The target is the chemotaxis protein CheW from Criibacterium bergeronii, a member of the family that couples bacterial chemoreceptors to the kinase CheA.

Its sequence is: MNDKTCIVFRIGSQKFCVDIEKVKEVSAGKDSIYVPGSPEYIIGVINLRGSIVPIINLAKKLKINSDVTNAQHPIIVTEMDELQLGFSVDDVVGIIHVKEEEFSQTPSILHVRSNFLDGVIRRDEEMIILLDLDKTMSDIELEQVRTLQEEQSVL

The starting design, a helical minibinder of 89 residues, is: MSKELEERKQIVLELLREIEKERKPEMDELFKYVSKISPSFRLKAFLVQFVFSDEQYKILKNSGVSDKDFKKLLVKAFDELYEEYKKEQ

A model of the two together, with the target as the first chain:
């Protein structure tokens, strides 16, 4: 795990990060369009340069109470199996360069429900949770998102 | 802590004991991890929630307790079990 560069973001008062190599881009706040009948973890969709990108409520996936009073929230865009997904977060804080000694991998008992929790990065006086966004979505959920994207792309 | 909250904490604690009984090596790994990183209250509450299955978590969360009190129950129950673990080492 040498020379990992991570994008740091916040949900509530907790900082998280993801490997920058897994991020296609960060989109500053955009108004999403709600899709009636979508699963509760989907906020809506955005038009990103002609592509319809479903937006996932990351706070809900992480079971964190977040003030989602709708303000424009930054979106971390990823790609999973050629499907573009956006993850809504409360704020994008910056970029860090993570050293192996700063990282403590999460124990296996947490992986039953949270295999997306890679570990904790100890940095100065704060702890930042490293996530693998690829693992936040089940195959069933990815299919729901794909179906929603296909249906909205006809519009 | 109110008597109702104490009773809720005992329910959480009992479930953690059942999980520990079934998965002792994995729970010991978690206890060692907590000792290593010395998490804040907030981080500990966040991590401990993932010990439970989704169904277990929903049942525990939907007990009519506020989110703040629920996090308090999680941490208190976990800390009680963690203190027992430390005494046995």
């Amino acid at each position: 795990m040498n020379d990992k560069t991570c994008i740091v973001f916040r949900i509530g008062s907790q900082k998280f990060c993801v490997d920058i190599e897994k991020v296609k881009e960060v989109s500053a706040g955009k108004d999403s369009i709600y899709v009636p009948g979508s699963p509760e973890y989907i906020i809506g969709v955005i038009n990103l340069r002609g592509s319809i990108v479903p937006i996932i409520n990351l706070a809900k996936k992480l079971k964190i109470n977040s003030d989602v009073t709708n303000a424009q929230h930054p979106i971390i865009v990823t790609e999973m199996d050629e499907l573009q997904l956006g993850f809504s977060v409360d704020d994008v804080v910056g970029i860090i360069h993570v050293k192996e000694e700063e990282f403590s991998q999460t124990p296996s008992i947490l992986h039953v429900r949270s295999n997306f929790l890679d570990g904790v990065i100890r940095r100065d006086e704060e702890m930042i949770i490293l996530l693998d966004l690829d693992k936040t979505m089940s195959d069933i959920e990815l299919e729901q998102v794909r179906t929603l994207q296909e249906e909205q792309s006809v519009l | 802590m109110s008597k109702e909250l104490e009773e809720r904490k005992q329910i959480v604690l009992e479930l953690l004991r059942e999980i520990e009984k079934e998965r002792k090596p994995e729970m010991d790994e978690l206890f060692k991890y907590v000792s290593k990183i010395s998490p804040s209250f907030r981080l500990k509450a966040f991590l401990v929630q993932f010990v439970f299955s989704d169904e277990q978590y929903k049942i525990l969360k939907n007990s009519g307790v506020s989110d703040k009190d629920f996090k308090k129950l999680l941490v208190k129950a976990f800390d009680e079990l963690y203190e027992e673990y430390k005494k046995e080492q």

The site on the target includes a hydrophobic surface formed by F16, I64, L117, V120, M127 and I129. Beside it runs the stretch from S104 to L110, and around it lie the polar residues S13, K63, N65, R113 and R122. The binder's second helix follows the S104 to L110 stretch, while its third helix covers the hydrophobic surface.

Nothing here has been tested at the bench: the structures and all changes in binding come from computation. Each step makes a mutation in the binder and compares the variant with the parent, the best design up to that point.

Does E29S weaken the interaction between the binder and the target?

Result: No, the predicted interaction is essentially unaffected. E29, in the binder's second helix, rests against the target's P107 and hydrogen-bonds to S108. The shorter serine loses that bond and only grazes P107, which suggests that these contacts contribute little. The parent stays as it is.

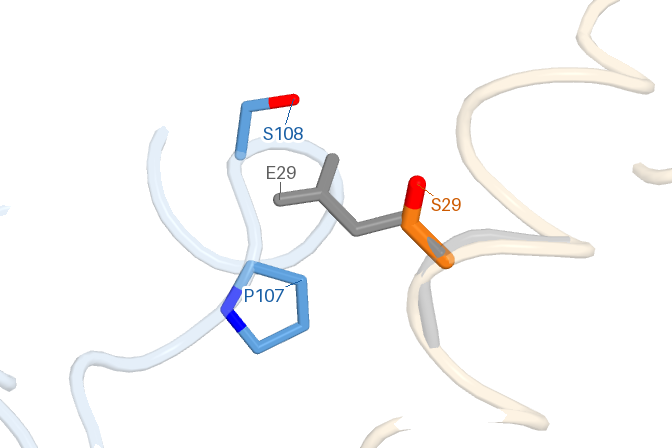
E29S beside the target's P107 and S108, with the old side chain in gray, the new one in orange and target residues in blue. In every panel, a dashed line is a polar contact in that particular model; the text follows the consensus of the predictions, so the two can differ.

Would you expect F46L to loosen this binder's hold on the target?

Result: Yes, the modelled hold loosens drastically. From the third helix, F46 reaches into the target's cluster of F16, I64, L117 and I129. With leucine there is no reliable bound structure to inspect. Leucine is also hydrophobic, so the likely difficulty is that it cannot fill the space of a broad, flat ring.

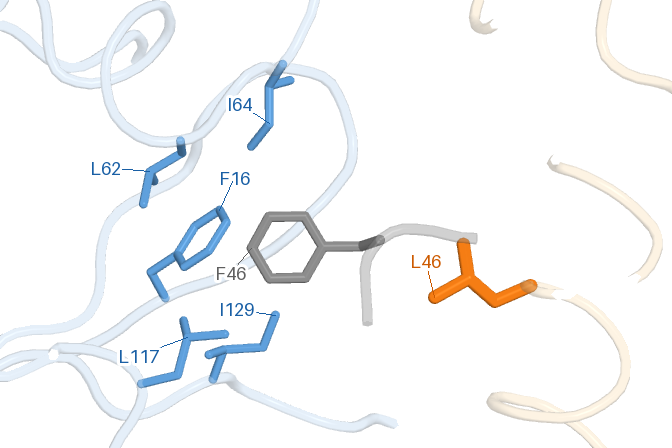
F46L, laid onto the parent's pose, among the target's F16, L62, I64, L117 and I129.

Can you determine whether the E26T variant retains, exceeds or falls short of the parent's binding?

Result: It is predicted to fall far short. E26, in the second helix, lies against the target's I109, and the threonine variant finds no convincing placement. Threonine is shorter and its branched side chain is less suited to a helix, so lost reach or a disturbed helix could be responsible. The contacts alone do not explain so large a loss.

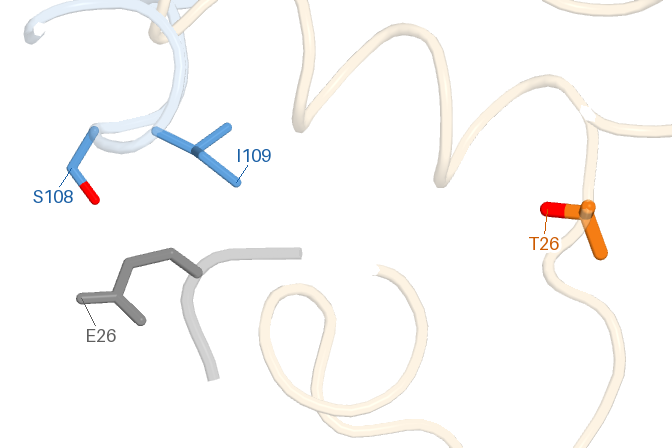
E26T, laid onto the parent's pose, near the target's S108 and I109.

Up, down or flat: how does F50L affect binding?

Result: Down, and steeply, in the prediction. F50 sits a turn along the third helix from F46 and covers the target's S114, F116 and L117. The leucine variant cannot be placed on the target with confidence. This surface probably needs the width of an aromatic ring.

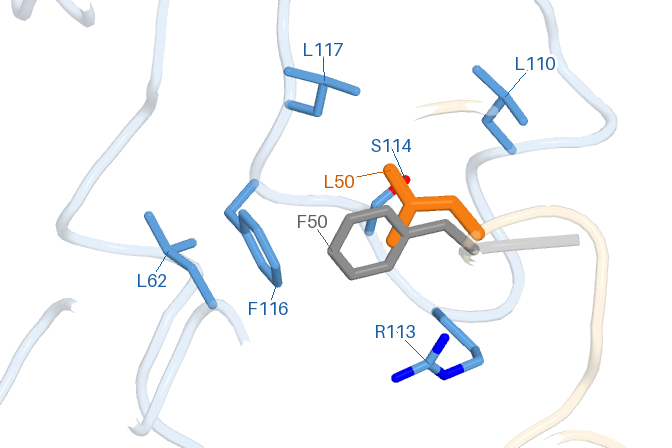
F50L with the target's L62, L110, R113, S114, F116 and L117.

True or false: would Q49K cost the binder some of its binding to the target?

Result: False; it gains predicted binding. Q49, in the third helix, only brushes the target's L62 and K63. Lysine lies along K63 and donates a hydrogen bond to its backbone, an interaction possible even between residues of like charge. The binder's F46 also gains contact with L62, and F50 with L62 and K63, so the helix seems to seat more closely. Q49K is carried forward into the new parent.

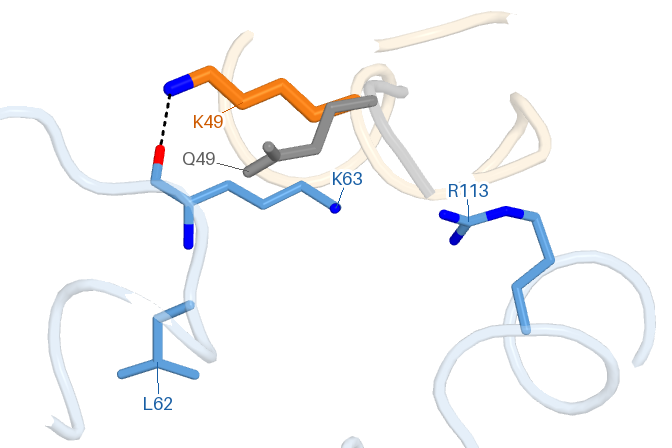
Q49K next to the target's L62, K63 and R113.

What does P39F do to binding?

Result: It weakens computed binding. P39, in the loop before the third helix, scarcely meets the target's M127. Phenylalanine does pack against M127, but the binder's I37 loses its backbone hydrogen bond to the target's R122, and L43 leaves the target's V120. Adding bulk, or removing proline's rigidity, may shift the loop at a cost greater than the gain.

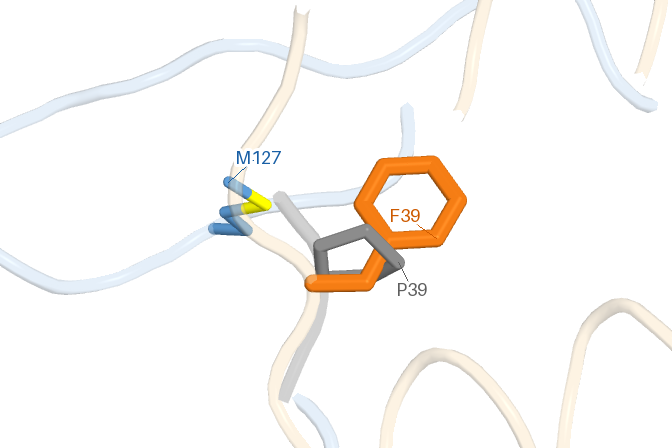
P39F beside the target's M127.

Does E29D weaken the interaction with the target?

Result: Yes, the predicted interaction is weaker. In this parent, E29 contacts the target's P107 and hydrogen-bonds to S108, including its backbone. Aspartate keeps the charge but makes only a glancing contact with P107, and the binder's K49 stops packing against K63. Serine also gave up the bonding to S108 in the earlier parent, with no clear penalty, so that loss is not a sufficient explanation. Aspartate's poor fit in helices may contribute.

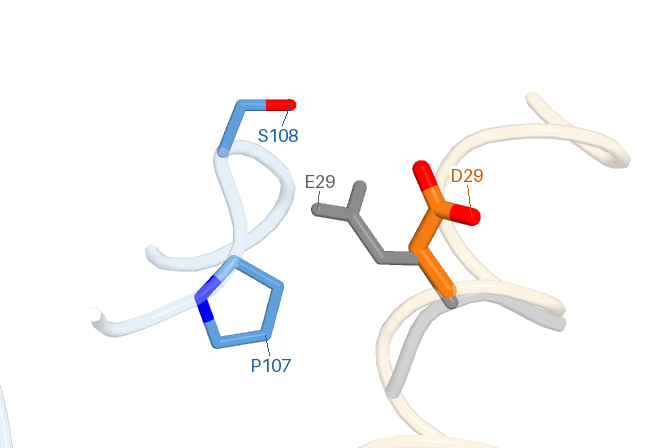
E29D near the target's P107 and S108.

With K49 now in place, would you expect F50L to loosen the binder's hold?

Result: Yes, the modelled hold again loosens greatly. F50 now spans the target's L62, K63, S114 and L117, and replacing it with leucine once more leaves the bound arrangement uncertain. The neighboring lysine's hydrogen bond apparently cannot make up for the missing ring.

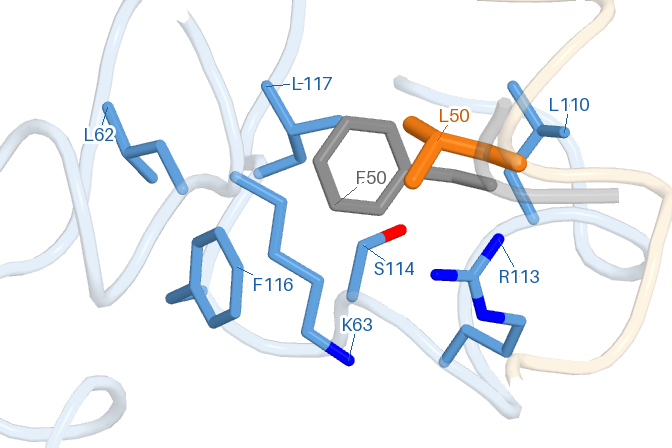
F50L with the target's L62, K63, L110, R113, S114, F116 and L117.

Does the Y33N variant retain, exceed or fall short of the parent's binding?

Result: Its computed binding falls short by a wide margin. Y33, in the second helix, lies across the target's S104, Q105, T106 and P107 and hydrogen-bonds to the backbone of S104. The asparagine variant yields no dependable complex. Asparagine can form hydrogen bonds, but it is probably too small and polar to cover this stretch.

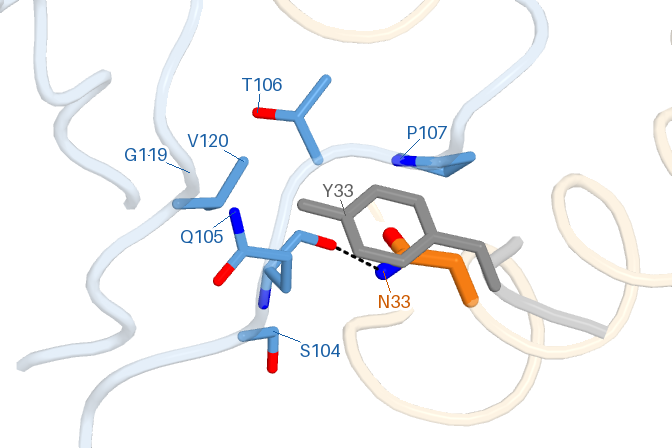
Y33N alongside the target's S104 to P107, G119 and V120.

Is binding up, down or flat with L43F?

Result: Sharply down, by prediction. L43, in the third helix, nestles against the target's strand residues V120, M127 and I129. With phenylalanine, no trustworthy binding arrangement emerges. The space seems fitted to leucine, and a larger, rigid ring may prop the helix away from the target.

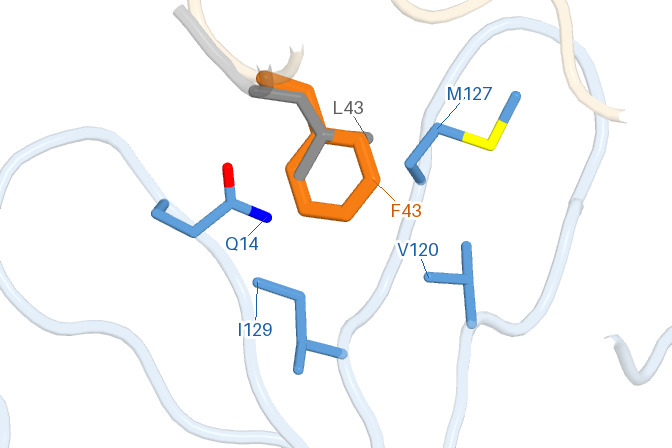
L43F facing the target's Q14, V120, M127 and I129.

True or false: would Y57V cost the binder some binding?

Result: True, predicted binding is lost. Y57, in the fourth helix, leans on the target's K63, whose long carbon chain is a good partner for an aromatic face. Valine keeps no stable contact with the target, presumably for lack of reach. Farther away, the binder's L30 loses contact with the target's P107.

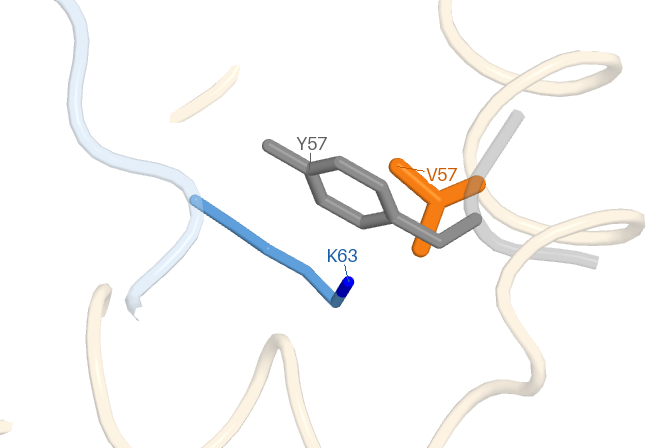
Y57V near the target's K63.

What does Y57Q do to binding?

Result: It weakens binding in the model. Glutamine is longer than valine, yet it only skims the target's K63, and the binder's F50 loses contact with the target's L62. Taken together, the two replacements suggest that tyrosine's broad face is what suits K63.

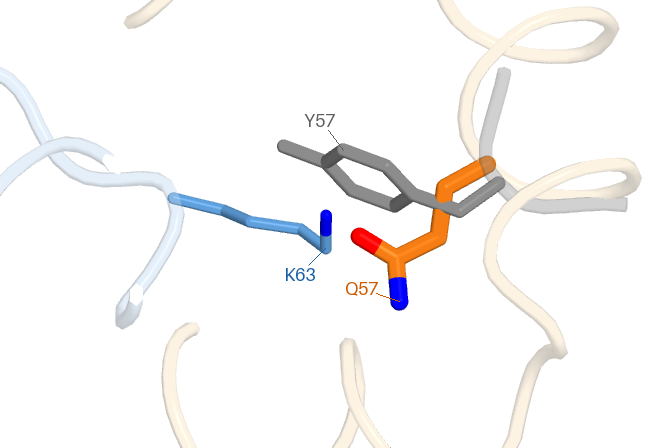
Y57Q near the target's K63.

Does S53N weaken the interaction between the two proteins?

Result: No, the computed interaction is much the same. S53, in the loop after the third helix, hardly reaches the target's R113. Asparagine does settle against it, but contact with a flexible arginine at the rim seems to be worth little. The mutation is not kept.

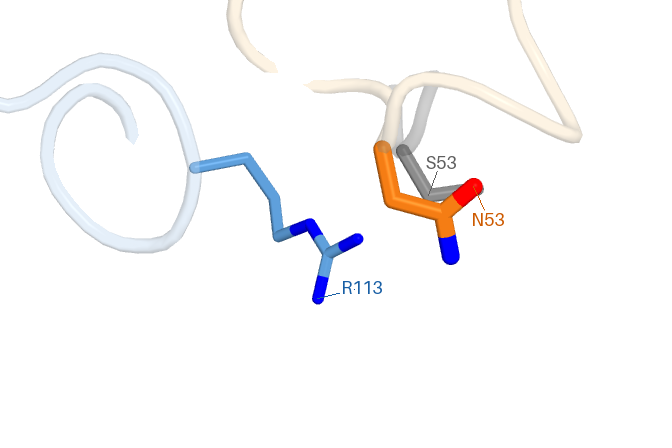
S53N beside the target's R113.

Would you expect R23F to loosen the hold on the target?

Result: No, it is predicted to tighten it. In this parent, R23, in the loop before the second helix, makes only faint contact with the target's I109 and V112. Phenylalanine packs against I109, although the binder's M27 gives up its own contact there. A nonpolar ring plausibly suits isoleucine better than a charged side chain does. R23F joins Q49K in the parent.

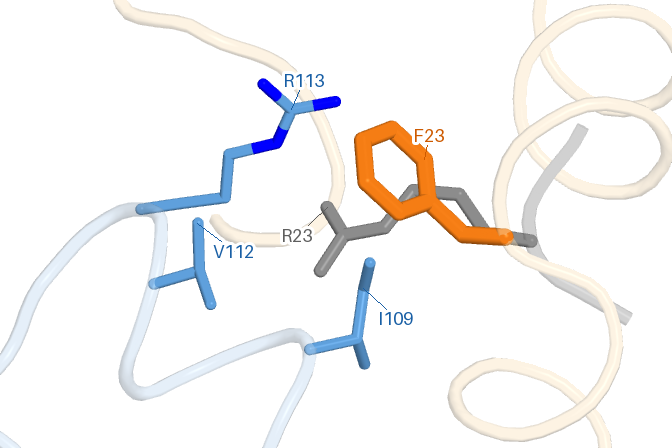
R23F with the target's I109, V112 and R113.

Can you determine whether R42L retains, exceeds or falls short of the parent's binding?

Result: It retains the predicted binding. R42, in the third helix, rests on the target's S13 and hydrogen-bonds to it, whereas leucine barely reaches it. Elsewhere, the binder's M27 replaces F23 against I109, and K36 gains a backbone hydrogen bond to the target's R122. The bond to S13 is either of little value or offset by these shifts. The parent keeps R42.

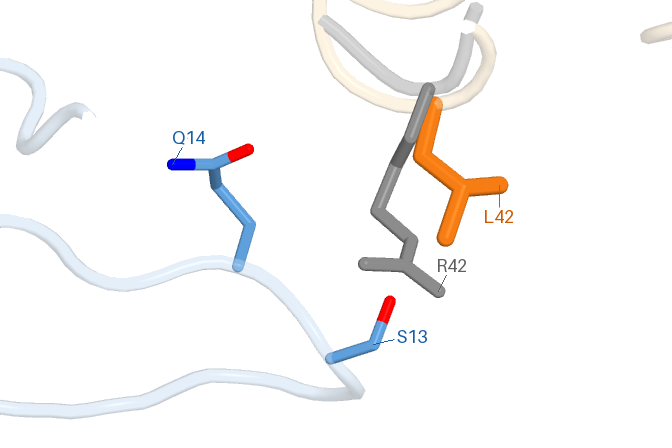
R42L near the target's S13 and Q14.

Up, down or flat: how does Y33F affect binding?

Result: Up, according to the model. Removing the hydroxyl sacrifices the hydrogen bond to the backbone of the target's S104. The ring stays against S104 and P107 and trades Q105 and T106 for the hydrophobic V120, while the binder's L30 gains contact with the target's L110. Set beside Y33N, this suggests that the position depends on ring packing more than on hydrogen bonding. Y33F is carried forward.

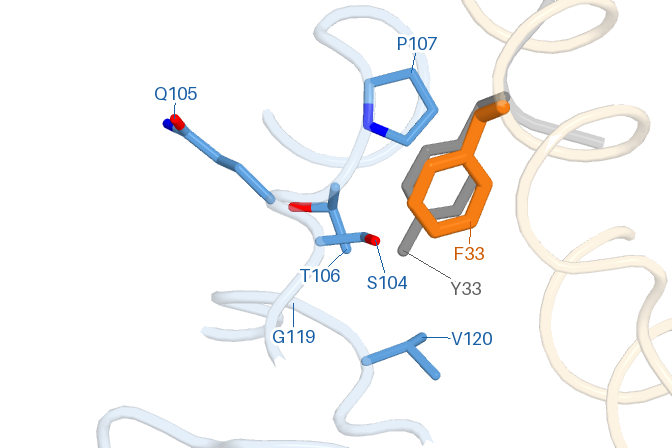
Y33F alongside the target's S104 to P107, G119 and V120.

True or false: would F50N cost the binder some of its binding?

Result: True, much of the predicted binding is lost. Residue 50 now forms hydrogen bonds with the target's S114 and still touches L117, and the binder's K49 gains a bond to the backbone of the target's L62. However, the ring's contacts with L62 and K63 disappear, the binder's F46 leaves L62, and its L30 and L47 leave the target's L110. As with leucine, the missing ring is the likely cause, and new polar bonds do not compensate.

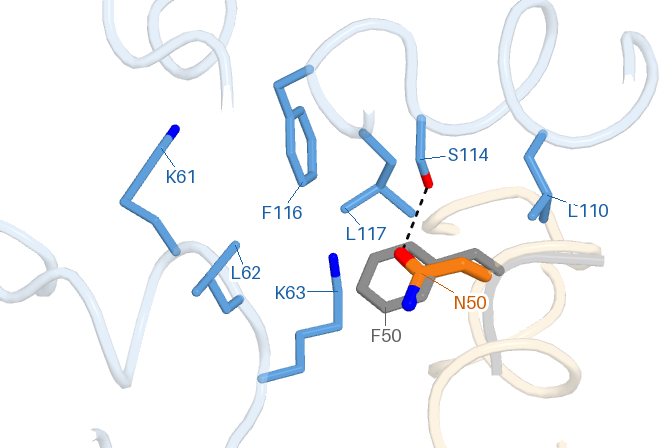
F50N with the target's K61, L62, K63, L110, S114, F116 and L117.

What does K36S do to binding?

Result: Nothing notable; predicted binding holds steady. In this parent, K36, in the second helix, is only marginally in touch with the target's S104 and R122. The serine variant makes a backbone hydrogen bond to R122, but lysine also made that bond in the starting design, so it does not depend on serine. The mutation is not kept.

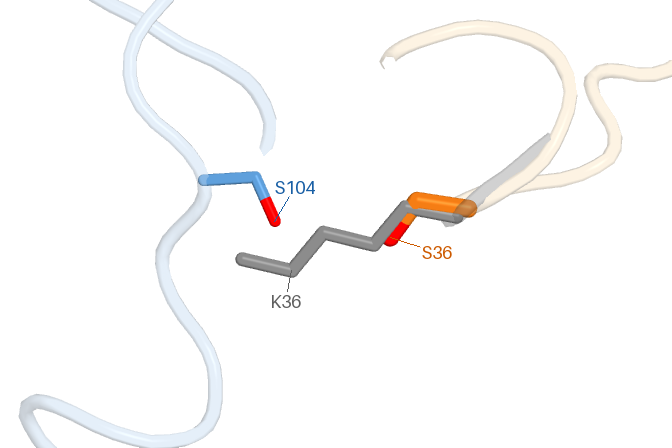
K36S near the target's S104.

The best design overall is R23F/Y33F/Q49K. It is predicted to bind far better than the starting design, and its interface is modelled with confidence.

Its sequence is: MSKELEERKQIVLELLREIEKEFKPEMDELFKFVSKISPSFRLKAFLVKFVFSDEQYKILKNSGVSDKDFKKLLVKAFDELYEEYKKEQ

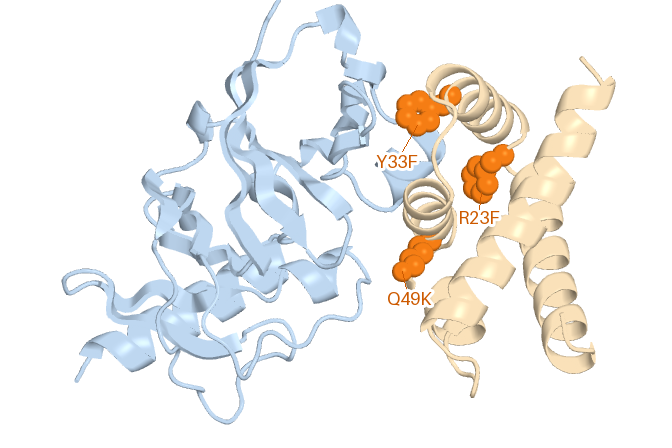
The final complex, with the target in pale blue, the binder in pale orange and the side chains that differ from the start as orange spheres.

What, then, does this target want from a binder? The predictions favor a closely fitted hydrophobic core on the third helix: leucine at 43 against the target's V120, M127 and I129, phenylalanine at 46 in the cluster around F16, and phenylalanine at 50 between L62 and L117. Along the second helix and the loop before it, they favor phenylalanine at 33 against P107 and V120, and glutamate at 26 and phenylalanine at 23 against I109. At the target's K63, they favor lysine at 49 to bond to the backbone and tyrosine at 57 to pack against the residue.

Binder positions 29, 36, 42 and 53 each tolerate a substitution, and hydrogen bonds gained or lost at these edges make little predicted difference on their own. The changes to avoid are smaller side chains in place of the rings at 33, 46, 50 and 57, phenylalanine at 39 or 43, threonine at 26 and aspartate at 29. Above all, the predictions favor keeping well-fitted nonpolar packing over exchanging it for hydrogen bonds.